Designing a nanobody against a Tenuifilum DUF3887 protein

The target is a DUF3887 domain-containing protein from Tenuifilum, possibly a single domain of it. The site lies mostly across its beta strands and takes in an adjoining loop.

Target sequence: MNKILIALFVLTWALPGKTQLGYTLEEIIQKYGDNYSVGYNSDSLFYAIFENVKAGRSEKKTVMITLFNSDRKDAICIGKLIVYSLDEINEAVDKFNKKYVKKSELEWKDYENGILYIIDIDRNRGLFTITSLIDL

Starting binder, a 116-residue nanobody: EVQLQASGGGLVQAGGSLRLSCAASRSIEGAIYDGWYRQAPGKQRELVASIYVFGLTIYPDSVKGRFAISRDNAENTVYLQMNSLKPEDTAVYYCNTRTLDGEQFWGQGTQVTVSS

Computed backbone of the complex, before any changes:
């Protein structure tokens, strides 16, 4: 294969990764449905909240929040947050430690895809969240 | 058994303010969402404000900029601050908590009446 074909193949192969990051709002709606809630945070970032969906690493339904820099249907997802039961945290940490580069106690980086992963714990409610951000 | 106690309703003149409270009897394992809903006579119940476990809030356009939802985790209490009240805000207000595994809890409701 010449260099142009190899570059196009690598580029297209890298784009259809297994995360929602880099997908448009329209593509995420197509996968998870159009029953979602929307809002803006204090920085005017648009977010869409998908409840009762199978997302992330669990077989259980959960809440998924997706972040965008605009409310257009072609806006690109730049961040994602998924809620988990706290009883799953050890499995999640073990998988992150095995697959990604640890940056701090609850923070990892996927250097291959440029993704930062952050865990936040809410012990009062017995939950934790995994936040995935495009780290450019 | 967890119970939600809604309070803070009353009679207020247009342009006035009220603060509603929704106290849970104890912390609710797995709670991911708290919401305030309202229902006027002859109308369907509608969302007024919601807050997720991570602090993101949602407001319909009819109350955006006038109402604010917040949560005090130490007191297991959710608040609805209602400012610039209008006669069309007159309704029974209900609080709701949902868990990650689909359990729901409802308060009994508190009447808000806004006179012109």
């Amino acid at each position: 294969m010449n260099k142009i074909l190899i570059a196009l193949f690598v580029l297209t192969w890298a784009l259809p990764g297994k995360t929602q990051l880099g997908y448009t709002l329209e593509e995420i709606i197509q996968k998870y449905g159009d029953n979602y809630s929307v809002g803006y945070n204090s920085d005017s970032l648009f977010y869409a909240i998908f409840e009762n969906v199978k997302a992330g690493r669990s077989e259980k339904k959960t809440v998924m929040i997706t972040l965008f820099n605009s409310d257009r249907k072609d806006a690109i997802c730049i961040g994602k947050l998924i809620v988990y039961s706290l009883d799953e945290i050890n499995e999640a940490v073990d998988k992150f430690n095995k697959k990604y580069v640890k940056k701090s106690e609850l923070e990892w980086k996927d250097y291959e895809n440029g993704i930062l992963y952050i865990i936040d714990i809410d012990r009062n409610r017995g939950l934790f969240t995994i936040t995935s951000l495009i780290d450019l | 058994e967890v119970q939600l106690q809604a309070s803070g309703g009353g009679l207020v003149q247009a342009g006035g303010s009220l603060r509603l409270s929704c106290a849970a009897s104890r912390s609710i394992e797995g709670a991911i969402y708290d919401g305030w809903y309202r229902q006027a006579p002859g109308k369907q119940r509608e969302l007024v404000a919601s807050i997720y476990v991570f602090g993101l809030t949602i407001y319909p356009d009819s109350v955006k900029g006038r109402f604010a939802i917040s949560r005090d985790n130490a007191e297991n209490t959710v608040y609805l601050q209602m400012n610039s009240l209008k006669p069309e805000d007159t309704a029974v207000y209900y609080c709701n908590t949902r868990t990650l595994d689909g359990e729901q809890f409802w308060g009994q409701g508190t009447q808000v009446t806004v006179s012109s």

Residues are numbered sequentially along each chain, not by an antibody scheme. All structures and binding outcomes here are computed predictions, and none has been measured.

1. Does F54L/I58V outperform the starting design? In the binder's CDR2, Phe54 has no stable contact and Ile58 rests on target Ser37. Yes, it is predicted to bind better, and it becomes the parent sequence. Leu54 settles against target Leu81 and Thr129, and Val58 keeps Ser37, though binder Val53 leaves target Arg125. The new leucine packing probably helps, but neither mutation is tested alone.

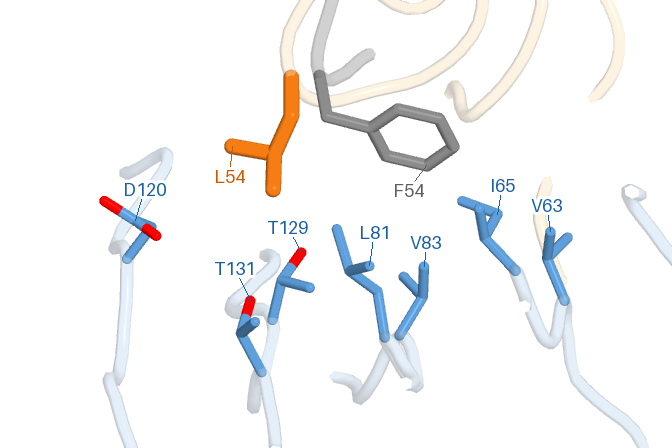
F54L near target Leu81 and Thr129, with the old side chain gray, the new one orange and target residues blue. Here and below, any dashes link polar atoms that lie close in one sampled model; the text goes by what most predictions agree on, which may be fewer bonds.

2. Would S27T/Y52K/L56I strengthen the grip? Binder Ser27 hydrogen-bonds to target Asn124, Tyr52 lies against target Ile49 and hydrogen-bonds to Glu51, and Leu56 meets target Tyr47 and Ile65. No, the predicted grip is far weaker. No reliable pose emerges, so contacts cannot explain the loss, although a charge beside target Ile49 may be unwelcome.

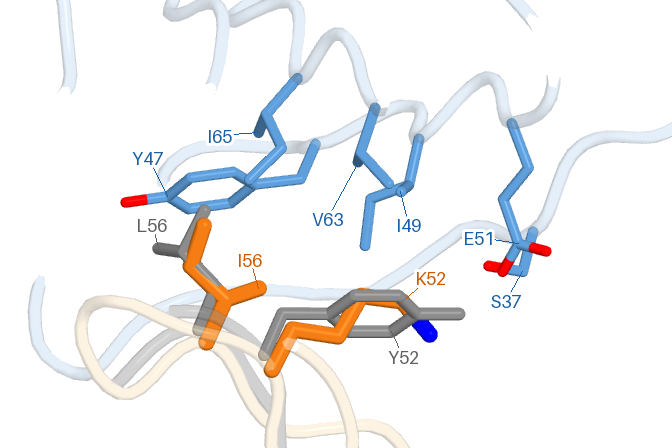
Y52K and L56I near target Tyr47, Ile49, Glu51 and Ile65.

3. Does S27L/I32L/Y52E give the target a stronger partner? Binder Ser27 contacts target Asn124, Ile32 target Val63, and Tyr52 target Ile49 and Glu51. No, a far weaker one is predicted. Leu27 touches Asn124 without hydrogen bonds, Leu32 adds target Thr62 and Val83, and Glu52 shifts to target Ile65. Lost hydrogen bonds and repulsion from target Glu51 are plausible causes.

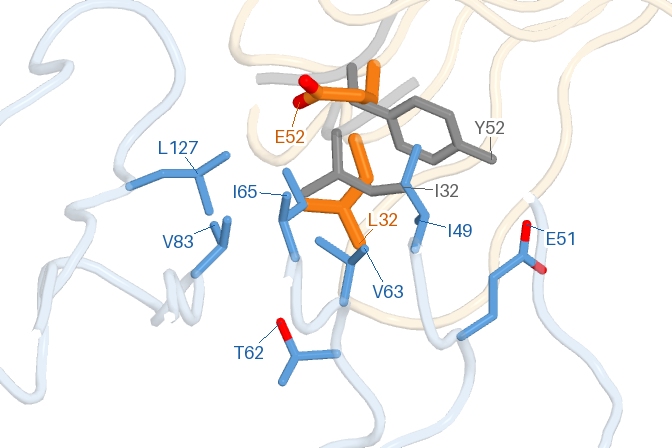
I32L and Y52E near target Ile49, Glu51, Val63 and Ile65.

4. What does L54M/L56R do to affinity? Binder Leu54 sits on target Leu81 and Thr129, and Leu56 on target Tyr47 and Ile65. It lowers predicted affinity sharply. Both new residues keep those partners, while binder Ile32 loses target Val63. Placing arginine's charge on a hydrophobic patch may be costly, though methionine could contribute.

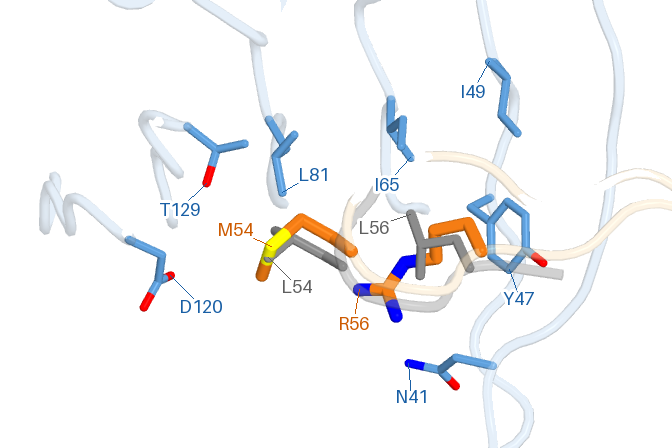
L54M and L56R near target Tyr47, Ile65, Leu81 and Thr129.

5. Should Y52P be a priority to make? It removes the binder ring that lies against target Ile49 and Glu51. No, predicted binding falls steeply. The mutant cannot be placed reliably on the target. Proline probably lacks the reach to cover this surface and may distort CDR2 here.

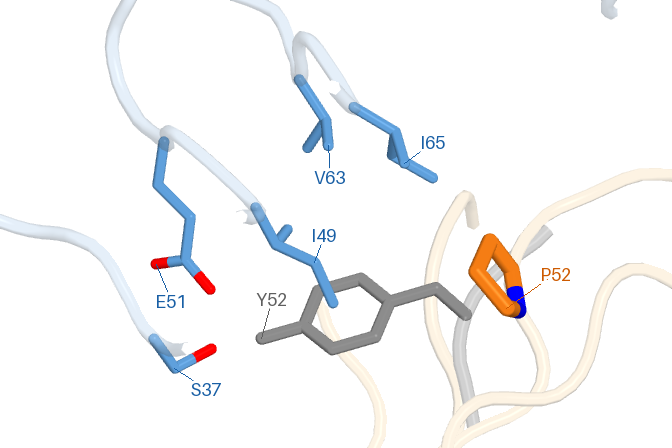
Y52P near target Ile49 and Glu51.

6. Does I32T/V58E/L100F outperform the parent sequence? Binder Ile32 touches target Val63, Val58 target Ser37, and Leu100, in CDR3, target Thr62, Val83, Tyr84 and Leu127. No, it is predicted to underperform. Thr32 moves to Val83, Glu58 only grazes the target, and Phe100 adds target Ser85. Making two hydrophobic contact residues polar may outweigh anything the ring adds.

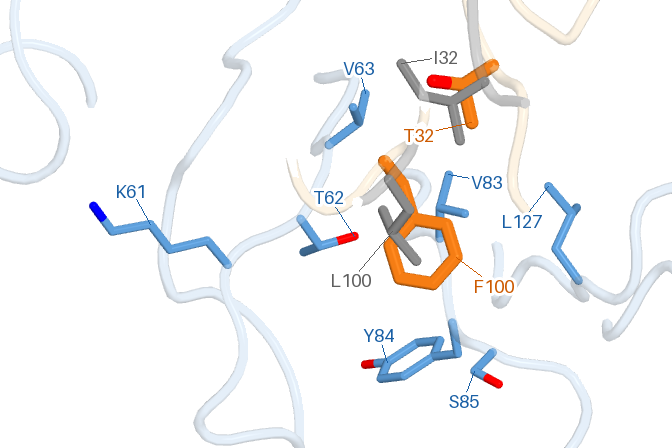
L100F and I32T near target Thr62, Val63, Val83 and Leu127.

7. Would I32V/L100D tighten the hold? Binder Ile32 rests on target Val63, and Leu100 spans target Thr62, Val83, Tyr84 and Leu127. No, the modelled hold is much weaker. Val32 keeps Val63 and adds Val83, but Asp100 only skims the surface. Losing leucine's packing is the likely cause, and new hydrogen bonds elsewhere to target Asn124 and Arg125 do not compensate.

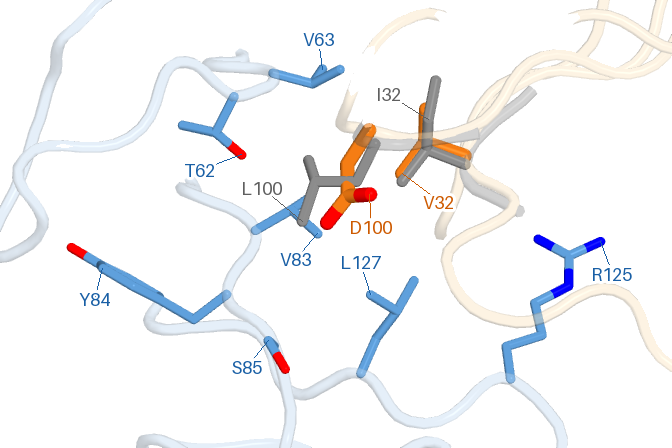
L100D and I32V near target Thr62, Val63, Val83 and Tyr84.

8. Does G30L make a stronger partner? Gly30, in the binder's CDR1, shares a backbone hydrogen bond with target Arg125. No, an equivalent one is predicted, and the parent sequence stays. Leu30 keeps that bond and reaches target Ser85 and Leu127, while binder Ser27 loses a hydrogen bond to target Asn124. Gain and loss may cancel.

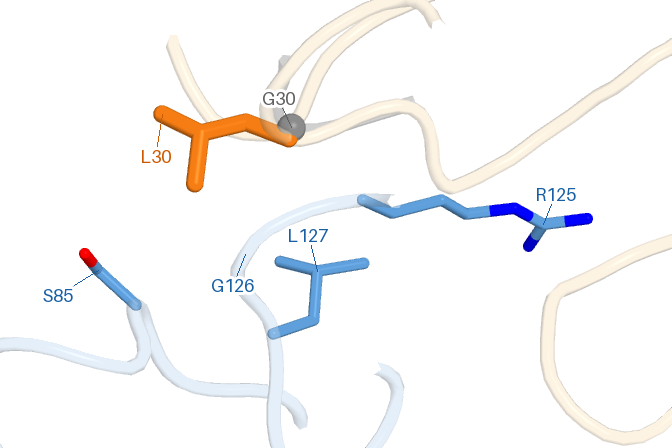
G30L near target Ser85, Arg125 and Leu127.

9. What does E29D/G30L do to affinity? Binder Glu29 brushes target Arg125 and Gly126, and Gly30 bonds to the Arg125 backbone. Predicted affinity is about unchanged, and neither mutation is kept. Asp29 remains peripheral, Leu30 again meets target Ser85 and Leu127, and binder Arg71 stops leaning on Arg125. Shortening an acid at the rim probably matters little.

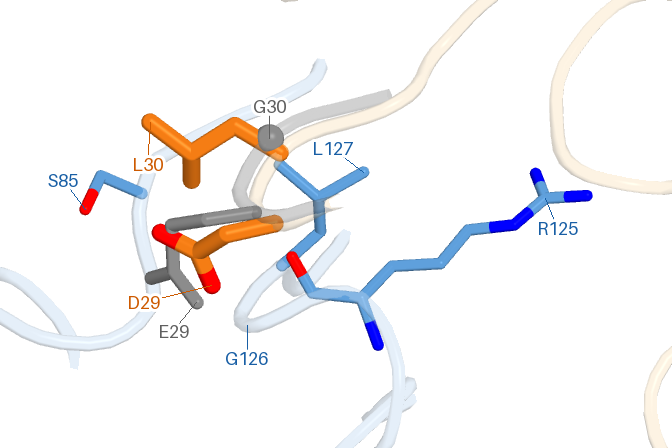
G30L and E29D near target Arg125, Gly126 and Leu127.

10. Should R98L be prioritized? Arg98, in the binder's CDR3, forms a salt bridge with target Glu51. No, predicted binding falls. Leu98 hardly reaches Glu51 and cannot pair with its charge, suggesting that this acid benefits from a positive partner.

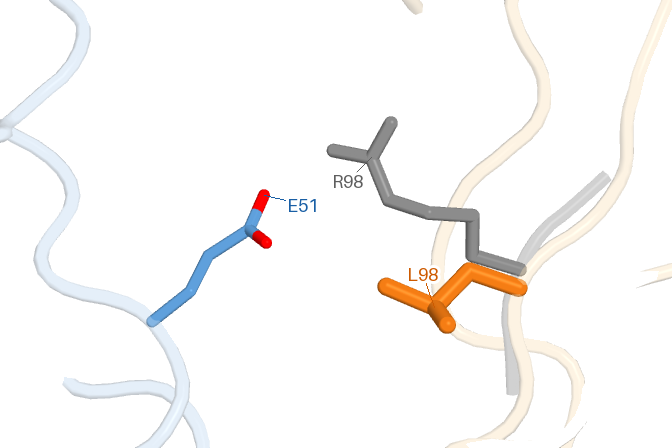
R98L near target Glu51.

11. Does L54F/L100G bind better than the parent sequence? Binder Leu54 contacts target Leu81 and Thr129, and Leu100 the patch around target Thr62 and Val83. No, it is predicted to bind worse. Phe54 now lies against target Asp120, Ile121, Asp122 and Thr129, away from Leu81, and Gly100 makes only faint contact. Losing either leucine's hydrophobic packing could be responsible.

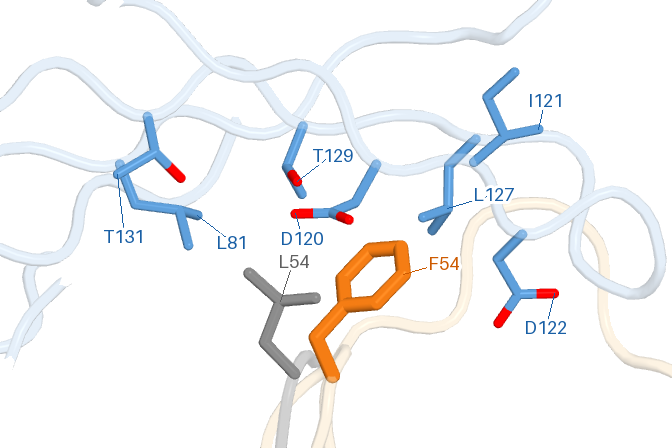
L54F near target Leu81, Asp120, Asp122 and Thr129.

12. Would Y33K/Y52F/L56F strengthen the grip? Binder Tyr33 grazes target Glu51, Tyr52 hydrogen-bonds to it beside target Ile49, and Leu56 meets target Tyr47 and Ile65. Yes, predicted binding strengthens, and this mutant becomes the parent sequence. Lys33 takes over the Glu51 salt bridge from binder Arg98. Phe52 keeps its packing without the hydrogen bond, and Phe56 extends to target Leu67 and Leu81. The new charge pair and wider hydrophobic coverage may both help.

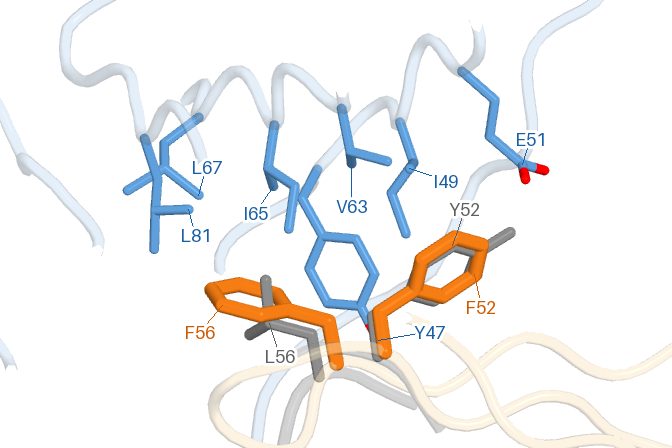
L56F and Y52F near target Tyr47, Ile49, Leu67 and Leu81.

13. Does D34W/T57D offer the target a stronger partner? Binder Asp34 forms a salt bridge with target Arg125, and the Thr57 backbone hydrogen-bonds to target Tyr47. No, a weaker one is expected. Trp34 lies against Arg125 without pairing its charge, while Asp57 adds a hydrogen bond to Tyr47. The lost salt bridge may outweigh that addition.

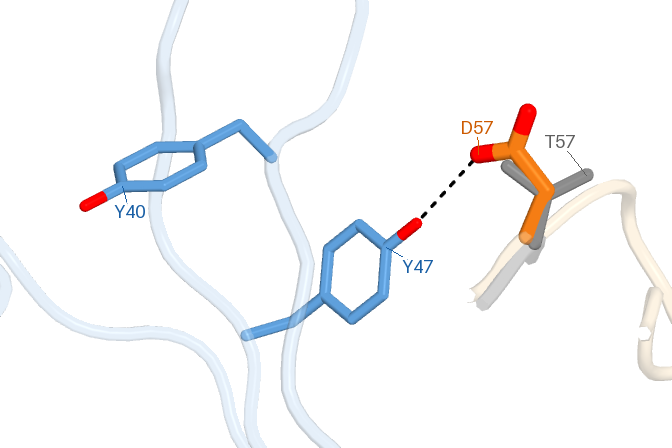
T57D near target Tyr40 and Tyr47.

14. How does F52M/V53T affect affinity? Binder Phe52 covers target Ile49 and Glu51, while Val53 lightly touches target Ile65, Val83, Leu127 and Thr129. Computed affinity stays about level, so the parent sequence remains. Met52 keeps the ring's partners and adds target Val63, and Thr53 still makes little contact. A large nonpolar side chain seems to serve at binder position 52 even without a ring.

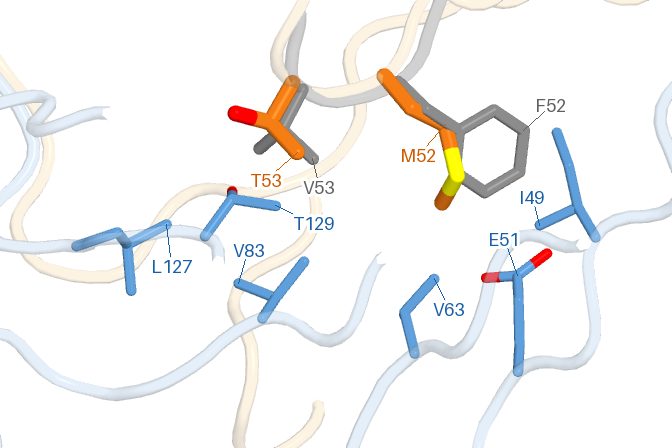
F52M and V53T near target Ile49, Glu51, Val63 and Val83.

15. Does V53W deserve priority? Binder Val53 sits loosely near target Val83, Leu127 and Thr129. No, predicted binding drops. Trp53 presses against target Val83, Asp122, Arg125 and Thr129, and binder Arg71 loses its packing with Arg125. The added contacts do not explain the drop, though the bulky ring may crowd the target's loop.

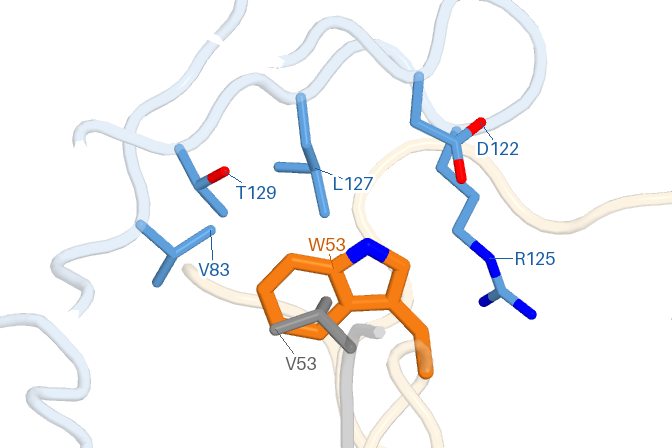
V53W near target Val83, Asp122, Arg125 and Thr129.

16. Does V53P outperform the parent sequence? It replaces the same binder valine that sits loosely near target Val83. Yes, it is predicted to bind better and is carried forward. Pro53 nestles against Val83, while binder Ile32 gains target Leu127 and binder Phe52 gains target Val63. The compact ring may hold CDR2 in a shape that seats nearby side chains more snugly.

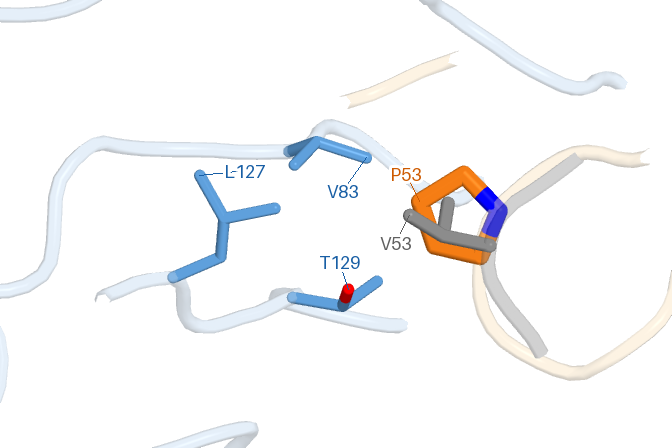
V53P near target Val83, Leu127 and Thr129.

17. Would I32V/D101Q firm up the grip? Binder Ile32 touches target Val63, Val83 and Leu127, and Asp101 forms a salt bridge with target Lys60. No, predicted binding stays roughly where it was, and the mutant is not kept. Val32 loses Leu127 and Gln101 has no lasting contact, while binder Leu100 regains Val83. That packing may compensate, or the salt bridge may contribute little.

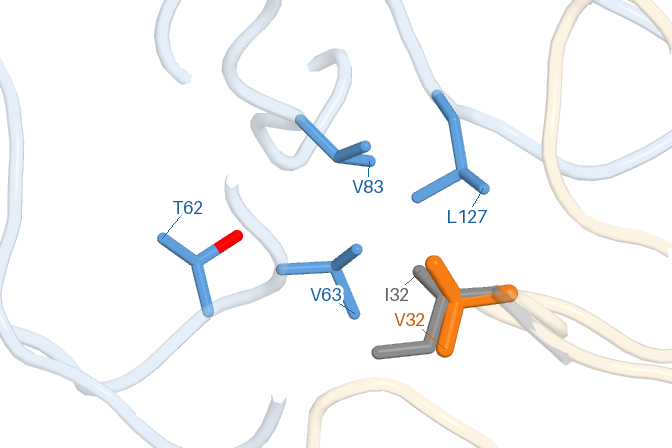
I32V near target Val63, Val83 and Leu127.

The best design overall is mutant 16, which carries Y33K/Y52F/V53P/F54L/L56F/I58V relative to the start and is predicted to bind far better.

Its sequence: EVQLQASGGGLVQAGGSLRLSCAASRSIEGAIKDGWYRQAPGKQRELVASIFPLGFTVYPDSVKGRFAISRDNAENTVYLQMNSLKPEDTAVYYCNTRTLDGEQFWGQGTQVTVSS

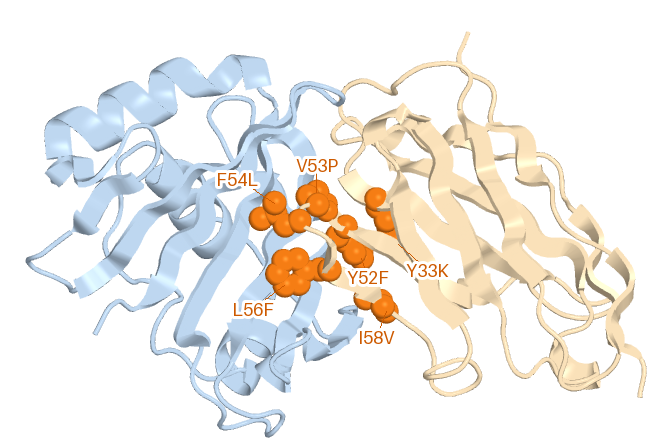
The whole final complex, with the target pale blue, the binder pale orange and side chains that differ from the start as orange spheres.

The predictions favor a binder that lays hydrophobic side chains across the target's strands. In CDR2, that means phenylalanine or methionine at 52 over target Ile49 and Val63, proline at 53 on target Val83, leucine at 54 by target Leu81, and phenylalanine at 56 across target Tyr47, Ile65, Leu67 and Leu81. Isoleucine or valine at binder position 32 and leucine at 100 complete this surface. Apart from the proline, these preferences are inferred from combined mutations.

Around that core, the favored designs give target Glu51 a positive partner, binder Lys33 or Arg98, and the best pairs target Arg125 with binder Asp34. They also keep hydrogen bonds from binder positions 27 and 30 to the target's loop. The predictions argue against proline at binder position 52, tryptophan at 53 and leaving target Glu51 without a salt bridge. With less certainty, they also discourage charge at binder positions 52, 56 or 100 and glycine at 100.